The target is a DUF6898 domain-containing protein from a Rhodospirillaceae bacterium, and the sequence used here may be just one domain of it. The binding site lies mostly across its beta strands, where hydrophobic side chains sit among charged and polar ones, and extends to nearby loops and a helix. The binder is a nanobody, numbered sequentially along its chain rather than by an antibody scheme. Every structure and every effect on binding described here is predicted by computation, not measured.

Target sequence: MAKKESHGAIIEMITIGRYVKVTAVDTRTGIEASIVGDPRRGDRALREAGLLKLKYVMKKKAEDGRC

Starting nanobody: QVQLVESGGGLVQAGGSLRLSCAASGSTSGINKTGWYRQAPGKQRELVAVIFSSGLTWYADSVEGRSTISSDNAKNTVYLQLSSLKPEDTAVYYCNAVSGTLRDLDNPKRYWGQGTQVTVSS

Predicted complex (target, then binder):
């Protein structure tokens, strides 16, 4: 199940078996991150987890770009 | 593993339309997301539109209302239809595909085409 943009990011949520895959994409850069979560946690918690992972991945990419 | 070939670019007058194609070959079943980016001279590359395998689409504000991204899964091809073209749309357009598995969410594979030039004259 896919959802529209939130907080400057695109959020896609797909149910796969017993899990939900959450993909967050930064609309400015196109950088993405994905997590897997328990659907019983609810859409809000899963969205927040996906956004948090995206922020982490973007921070790592900025750090790796420094020599 | 995955090769992307863009086509459909060219020179067009303002107000015109173009359909860009991104044909994928190779191990395409794992592709989760395809995006179109563009880069104008002297500018940073920007995300233009995205389509997910789920069917969700997204458009940048600069092209919303003037563009449609779609896929033909039988042909492994993603299209970007651009209409009401403006000189500001002049850029090299690139498609990008991302694949990955649940077992390795931190290491998605990214593939880029070589790009197709779109030039909009007044």
């Amino acid at each position: 199940m896919a959802k529209k943009e939130s907080h400057g990011a695109i959020i896609e949520m797909i149910t796969i078996g017993r899990y939900v895959k959450v993909t967050a994409v930064d609309t400015r850069t196109g950088i993405e991150a994905s997590i897997v979560g328990d659907p019983r946690r609810g859409d809000r918690a899963l969205r927040e987890a996906g956004l948090l992972k995206l922020k982490y991945v973007m921070k790592k990419k900025a750090e790796d770009g420094r020599c | 593993q995955v090769q992307l070939v863009e086509s459909g670019g060219g020179l067009v007058q303002a107000g015109g339309s173009l359909r860009l194609s991104c044909a994928a070959s190779g191990s395409t079943s794992g592709i989760n997301k395809t995006g179109w980016y563009r880069q104008a001279p002297g500018k940073q590359r920007e995300l233009v539109a995205v389509i997910f395998s789920s069917g969700l689409t997204w458009y940048a504000d600069s092209v919303e209302g003037r563009s449609t991204i779609s896929s033909d899964n039988a042909k492994n091809t993603v299209y970007l239809q651009l209409s009401s073209l403006k000189p500001e749309d002049t850029a090299v357009y690139y498609c990008n595909a991302v694949s990955g598995t649940l077992r390795d969410l931190d290491n998605p594979k990214r593939y880029w085409g070589q790009g197709t030039q779109v030039t909009v004259s007044s």

In the starting model, the binder's CDR2 covers the target's Ile10, Glu12 and Val25. Lys33 in CDR1 and Arg110 in CDR3 form salt bridges with the target's Glu32, while other CDR3 residues reach Ile16, Lys21, the stretch from Ser34 to Val36, and Lys53. Each trial mutates the nanobody and compares the result with the working design, the best one so far.

The first trial, Lys33→Asp in CDR1, ranks far lower. The lysine lies against the target's Val25 and Glu32 and pairs with the glutamate's charge, whereas the variant yields no reliable model of the complex. Trading a salt bridge for neighboring negative charges plausibly costs more than this starting interface can absorb. Lys33 stays.

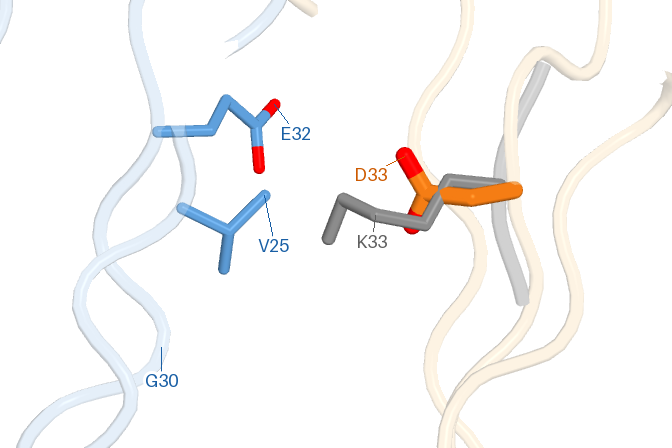
Lys33→Asp, overlaid on the earlier design's pose near Val25, Gly30 and Glu32, with the old side chain in gray, the new one in orange and target residues in blue. The close-ups each come from a single predicted structure, whose polar contacts are dashed; the text follows the consensus of the predictions, so the two can differ.

Gly100→Gln in CDR3 is favored by the calculation. Glycine has no side chain and makes no consistent contact, but glutamine reaches across to hydrogen bond with the target's Lys21 and Ser34. Its amide can both donate and accept hydrogen bonds, which suits this polar patch. Elsewhere, the binder's Leu47 gains contact with Thr27, and its Trp58 with Lys4. Gln100 joins the working design.

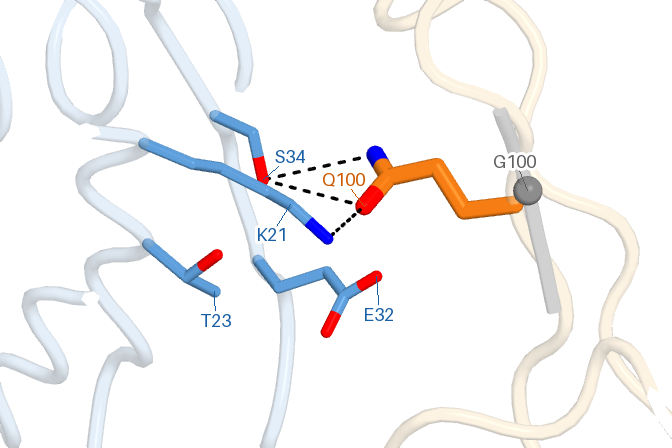
Gly100→Gln beside the target's Lys21, Thr23, Glu32 and Ser34.

Lys33→Tyr together with Leu56→Ser in CDR2 is inferior by the score. Tyrosine still rests on the target's Val25 and Glu32 but cannot form the salt bridge. Serine gives up leucine's contacts with Ala2 and Glu12 and touches Met1 instead. New contacts appear, including a hydrogen bond from the binder's Asn32 to Lys21, but apparently do not compensate. Either mutation could be responsible, and neither is kept.

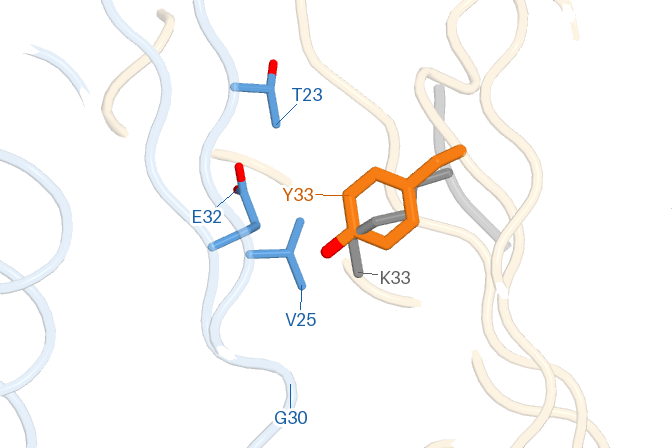
Lys33→Tyr among the target's Thr23, Val25, Gly30 and Glu32.

Leu56→Tyr, tried alone, ranks lower. The ring lies against the target's Lys3 instead of Ala2 and Glu12, and the binder's Trp58 loses touch with Lys4. Like serine before it, tyrosine lets go of Glu12, which suggests that leucine's size and shape better fit the space between that strand and the target's N-terminal loop.

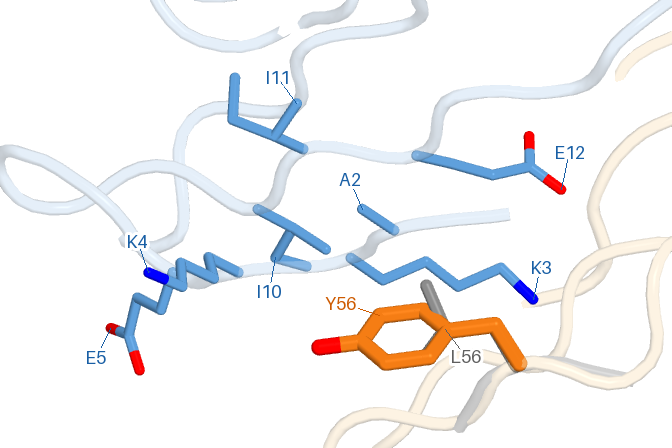
Leu56→Tyr with the target's Ala2 to Glu5 and Ile10 to Glu12.

With Leu102→Met in CDR3, the ranking is essentially unchanged. Both side chains sit against the target's Ile16. They are hydrophobic and similar in size, so methionine probably does the same job, and the working design retains leucine.

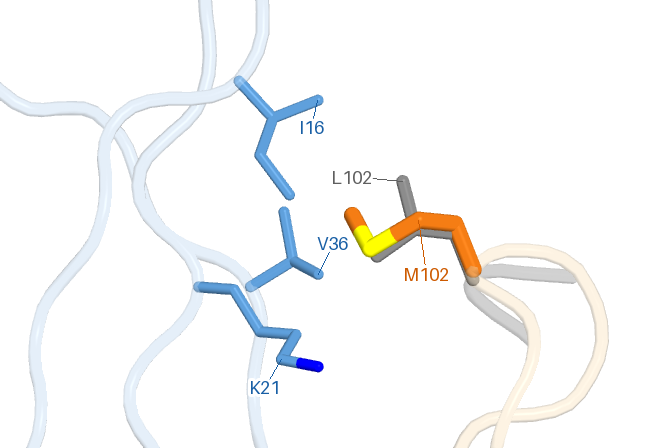
Leu102→Met near the target's Ile16, Lys21 and Val36.

The calculation favors the next pair, Ser53→Arg in CDR2 and Thr101→Asp in CDR3. Neither position touches the target consistently before or after, so the contacts do not explain the gain. The new charges might influence loop shape or longer-range electrostatics, but that is conjecture, and their contributions cannot be separated. Both are carried forward.

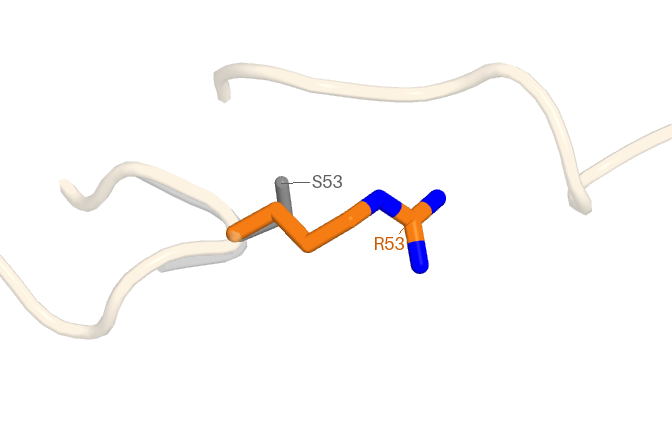
Ser53→Arg, with no target residue close enough to be drawn.

Arg110→Asp in CDR3 scores about level with the working design. By this stage the arginine no longer shows its initial salt bridge and sits near the target's Lys61, another positive charge. Aspartate removes that pairing but finds no lasting partner of its own, while the binder's Asn32 gains a hydrogen bond to Lys21. The charge here seems to matter little, and Arg110 remains.

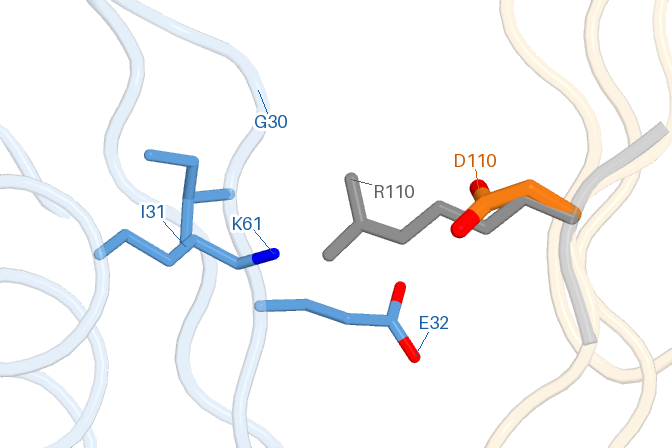
Arg110→Asp near the target's Gly30, Ile31, Glu32 and Lys61.

Phe52→Lys in CDR2 is strongly disfavored. Phenylalanine spans the target's Ile10, Glu12 and Val25, and with lysine the calculation cannot place the binder with confidence. A positive charge might look like a good partner for Glu12, but it probably makes a poor cover for the hydrophobic isoleucine and valine.

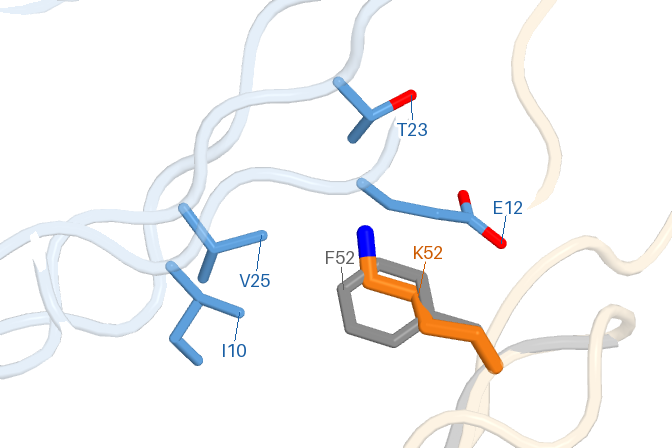
Phe52→Lys, overlaid on the earlier design's pose beside the target's Ile10, Glu12, Thr23 and Val25.

Combining Val98→Tyr with Leu102→Met, both in CDR3, gives a design that ranks lower. Tyrosine contacts the target's Glu32 as valine does, and methionine preserves leucine's contacts with Ile16 and Lys21. The binder's Asn32 gains a hydrogen bond to Glu32, but its Leu105 loses Ile35. Since methionine alone made little difference earlier, the bulky tyrosine is the likelier cause, perhaps by nudging the loop. Both mutations are dropped.

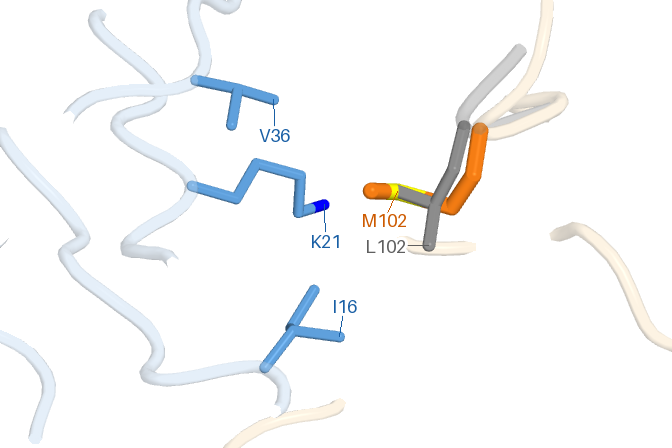
Leu102→Met in the double mutant, with the target's Ile16, Lys21 and Val36.

Phe52→Thr is far inferior by the score. Threonine touches the target's Glu12 and hydrogen bonds to it, but no longer reaches Ile10 or Val25, and the binder's Leu56 loses its own contact with Glu12. As with lysine, the likely problem is the loss of hydrophobic cover, for which a new hydrogen bond appears to be a poor exchange.

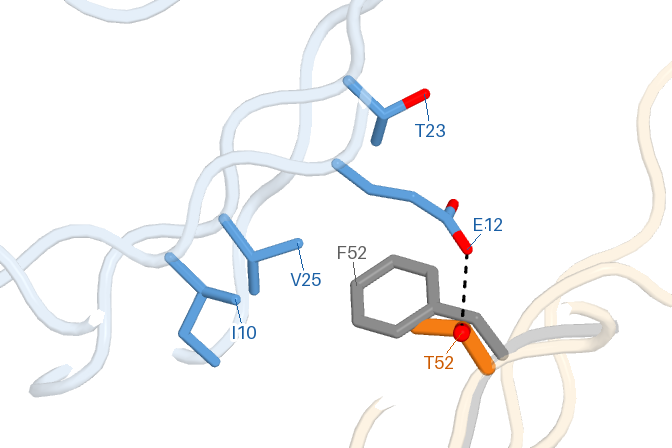
Phe52→Thr facing the target's Ile10, Glu12, Thr23 and Val25.

Leu105→Phe in CDR3 is disfavored by the calculation. Leucine nestles against the target's Ser34 and Ile35. The ring keeps Ser34 but trades Ile35 for Lys21 and Val36, and the binder's Leu102 loses contact with Lys21. The larger, flatter side chain may crowd its neighbor, so extra hydrophobic surface need not mean a better fit.

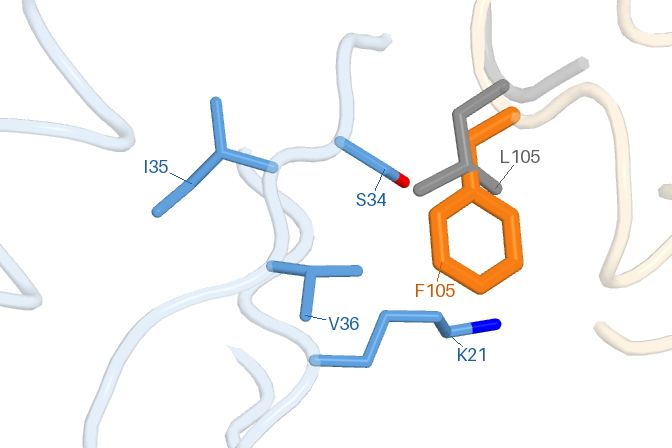
Leu105→Phe alongside the target's Lys21, Ser34, Ile35 and Val36.

Pro108→Leu in CDR3 ranks neither higher nor lower to any clear degree. Proline only grazes the target's Glu32, while leucine settles against it. The binder's Arg110 also moves away from Lys61 and hydrogen bonds to the backbone of Gly30, but its Lys33 and Val98 lose their packing against Glu32. The gains and losses seem to cancel, and proline stays.

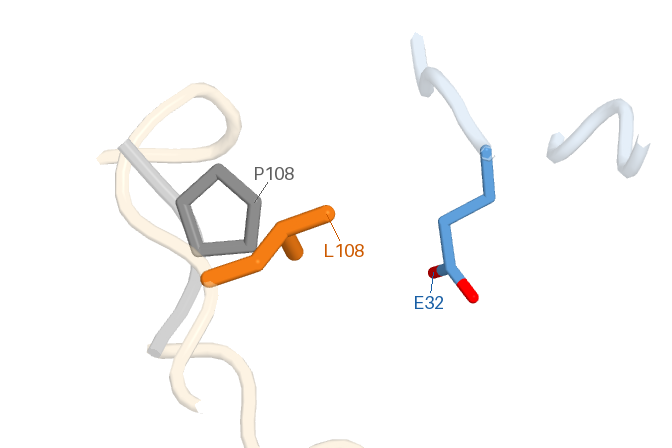
Pro108→Leu next to the target's Glu32.

For Phe52→Leu, the calculation shows no real preference. Leucine loses the target's Ile10 but holds on to Glu12 and Val25. Hydrogen bonds involving backbone atoms also appear, linking the binder's Lys33 to Gly30, Tyr37 to Thr29 and Ser54 to Glu12. Set beside lysine and threonine, this suggests that the position needs a sizable hydrophobic group, though not necessarily an aromatic one. The working design keeps phenylalanine.

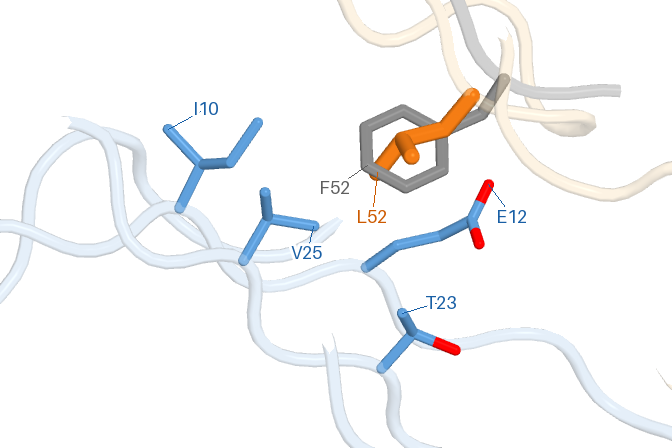
Phe52→Leu facing the target's Ile10, Glu12, Thr23 and Val25.

Leu105→Ser ranks much lower. The contacts with the target's Ser34 and Ile35 disappear, and the small polar side chain makes no stable ones in their place. Taken with the phenylalanine result, this points to a spot that needs filling and is best served by a medium-sized aliphatic residue.

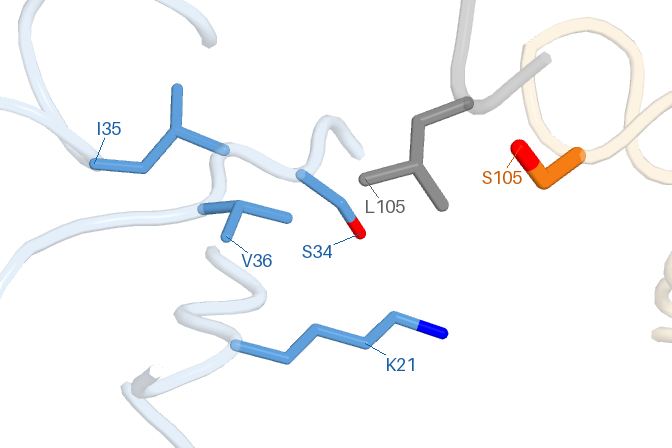
Leu105→Ser alongside the target's Lys21, Ser34, Ile35 and Val36.

Lys33→Asp, now made in a design carrying Arg53, Gln100 and Asp101, is superior by the score and is kept. Locally the exchange still looks unattractive: the salt bridge and the packing on the target's Val25 and Glu32 are gone, and aspartate sits close to Glu32's like charge. However, the binder's Asn32 now hydrogen bonds to Glu12 and Lys21, and Gln100 adds a bond to Thr23. Arg110 is no longer near Lys61, although Leu105 loses Ile35.

The richer hydrogen bonding may outweigh the lost salt bridge, with the intervening mutations supplying support that the starting design lacked. Which of them matters is not isolated, but the same mutation has opposite predicted effects in the two backgrounds.

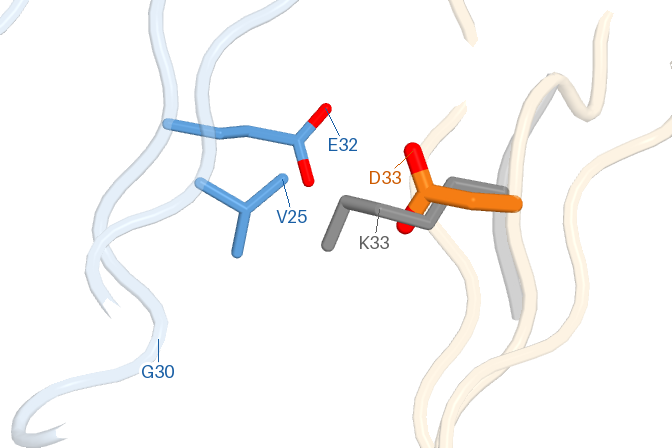
Lys33→Asp near the target's Val25, Gly30 and Glu32.

Val98→Asn is inferior by the score. Asparagine lies against the target's Glu32 just as valine does, so the contacts offer little explanation. Because the tyrosine-containing variant also fell behind, valine's compact, nonpolar shape may help support the base of CDR3. Valine is retained.

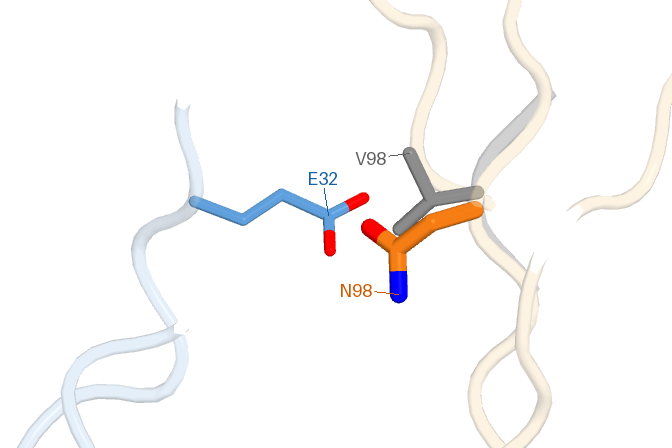
Val98→Asn next to the target's Glu32.

The best design overall carries Lys33→Asp, Ser53→Arg, Gly100→Gln and Thr101→Asp. It ranks far higher than the starting nanobody, and its interface is predicted with confidence.

Final nanobody: QVQLVESGGGLVQAGGSLRLSCAASGSTSGINDTGWYRQAPGKQRELVAVIFRSGLTWYADSVEGRSTISSDNAKNTVYLQLSSLKPEDTAVYYCNAVSQDLRDLDNPKRYWGQGTQVTVSS

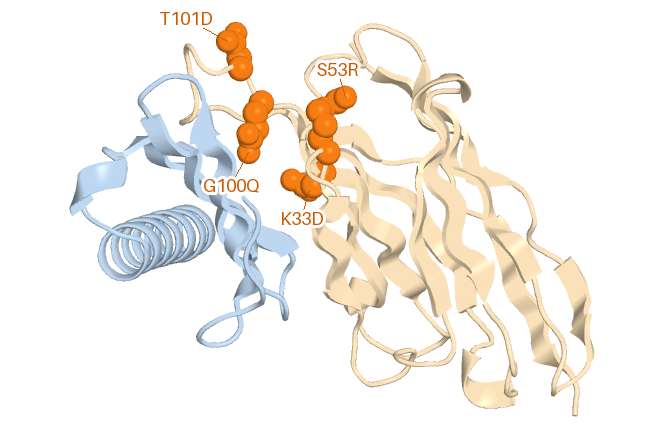
The whole final complex, with the target in pale blue, the binder in pale orange and side chains that differ from the start as orange spheres.

Against this target, the predictions favor hydrophobic anchors with polar contacts between them. The binder's position 52 needs a substantial hydrophobic side chain, phenylalanine or leucine, over the target's Val25 and Glu12. Position 105 prefers leucine near Ser34. Leucine at 56 and valine at 98 also outrank the alternatives tried, while 102 accepts leucine or methionine against Ile16. The binder's Trp58 on Ile10 and Thr27, and its Asp106 salt bridge to Lys53, appear in both the first and final models but were never varied.

Between the anchors, the predictions favor amides: the binder's Gln100 bonds to Lys21, Thr23 and Ser34, and its Asn32 to Glu12 and Lys21. Arg53 and Asp101 are favored as a pair without direct contact, and Asp33 only once those two and Gln100 are present. The calculations argue against lysine or small polar residues at the anchors, against aromatic replacements at 56, 105 and probably 98, and against judging the charge at 33 without considering the rest of the interface.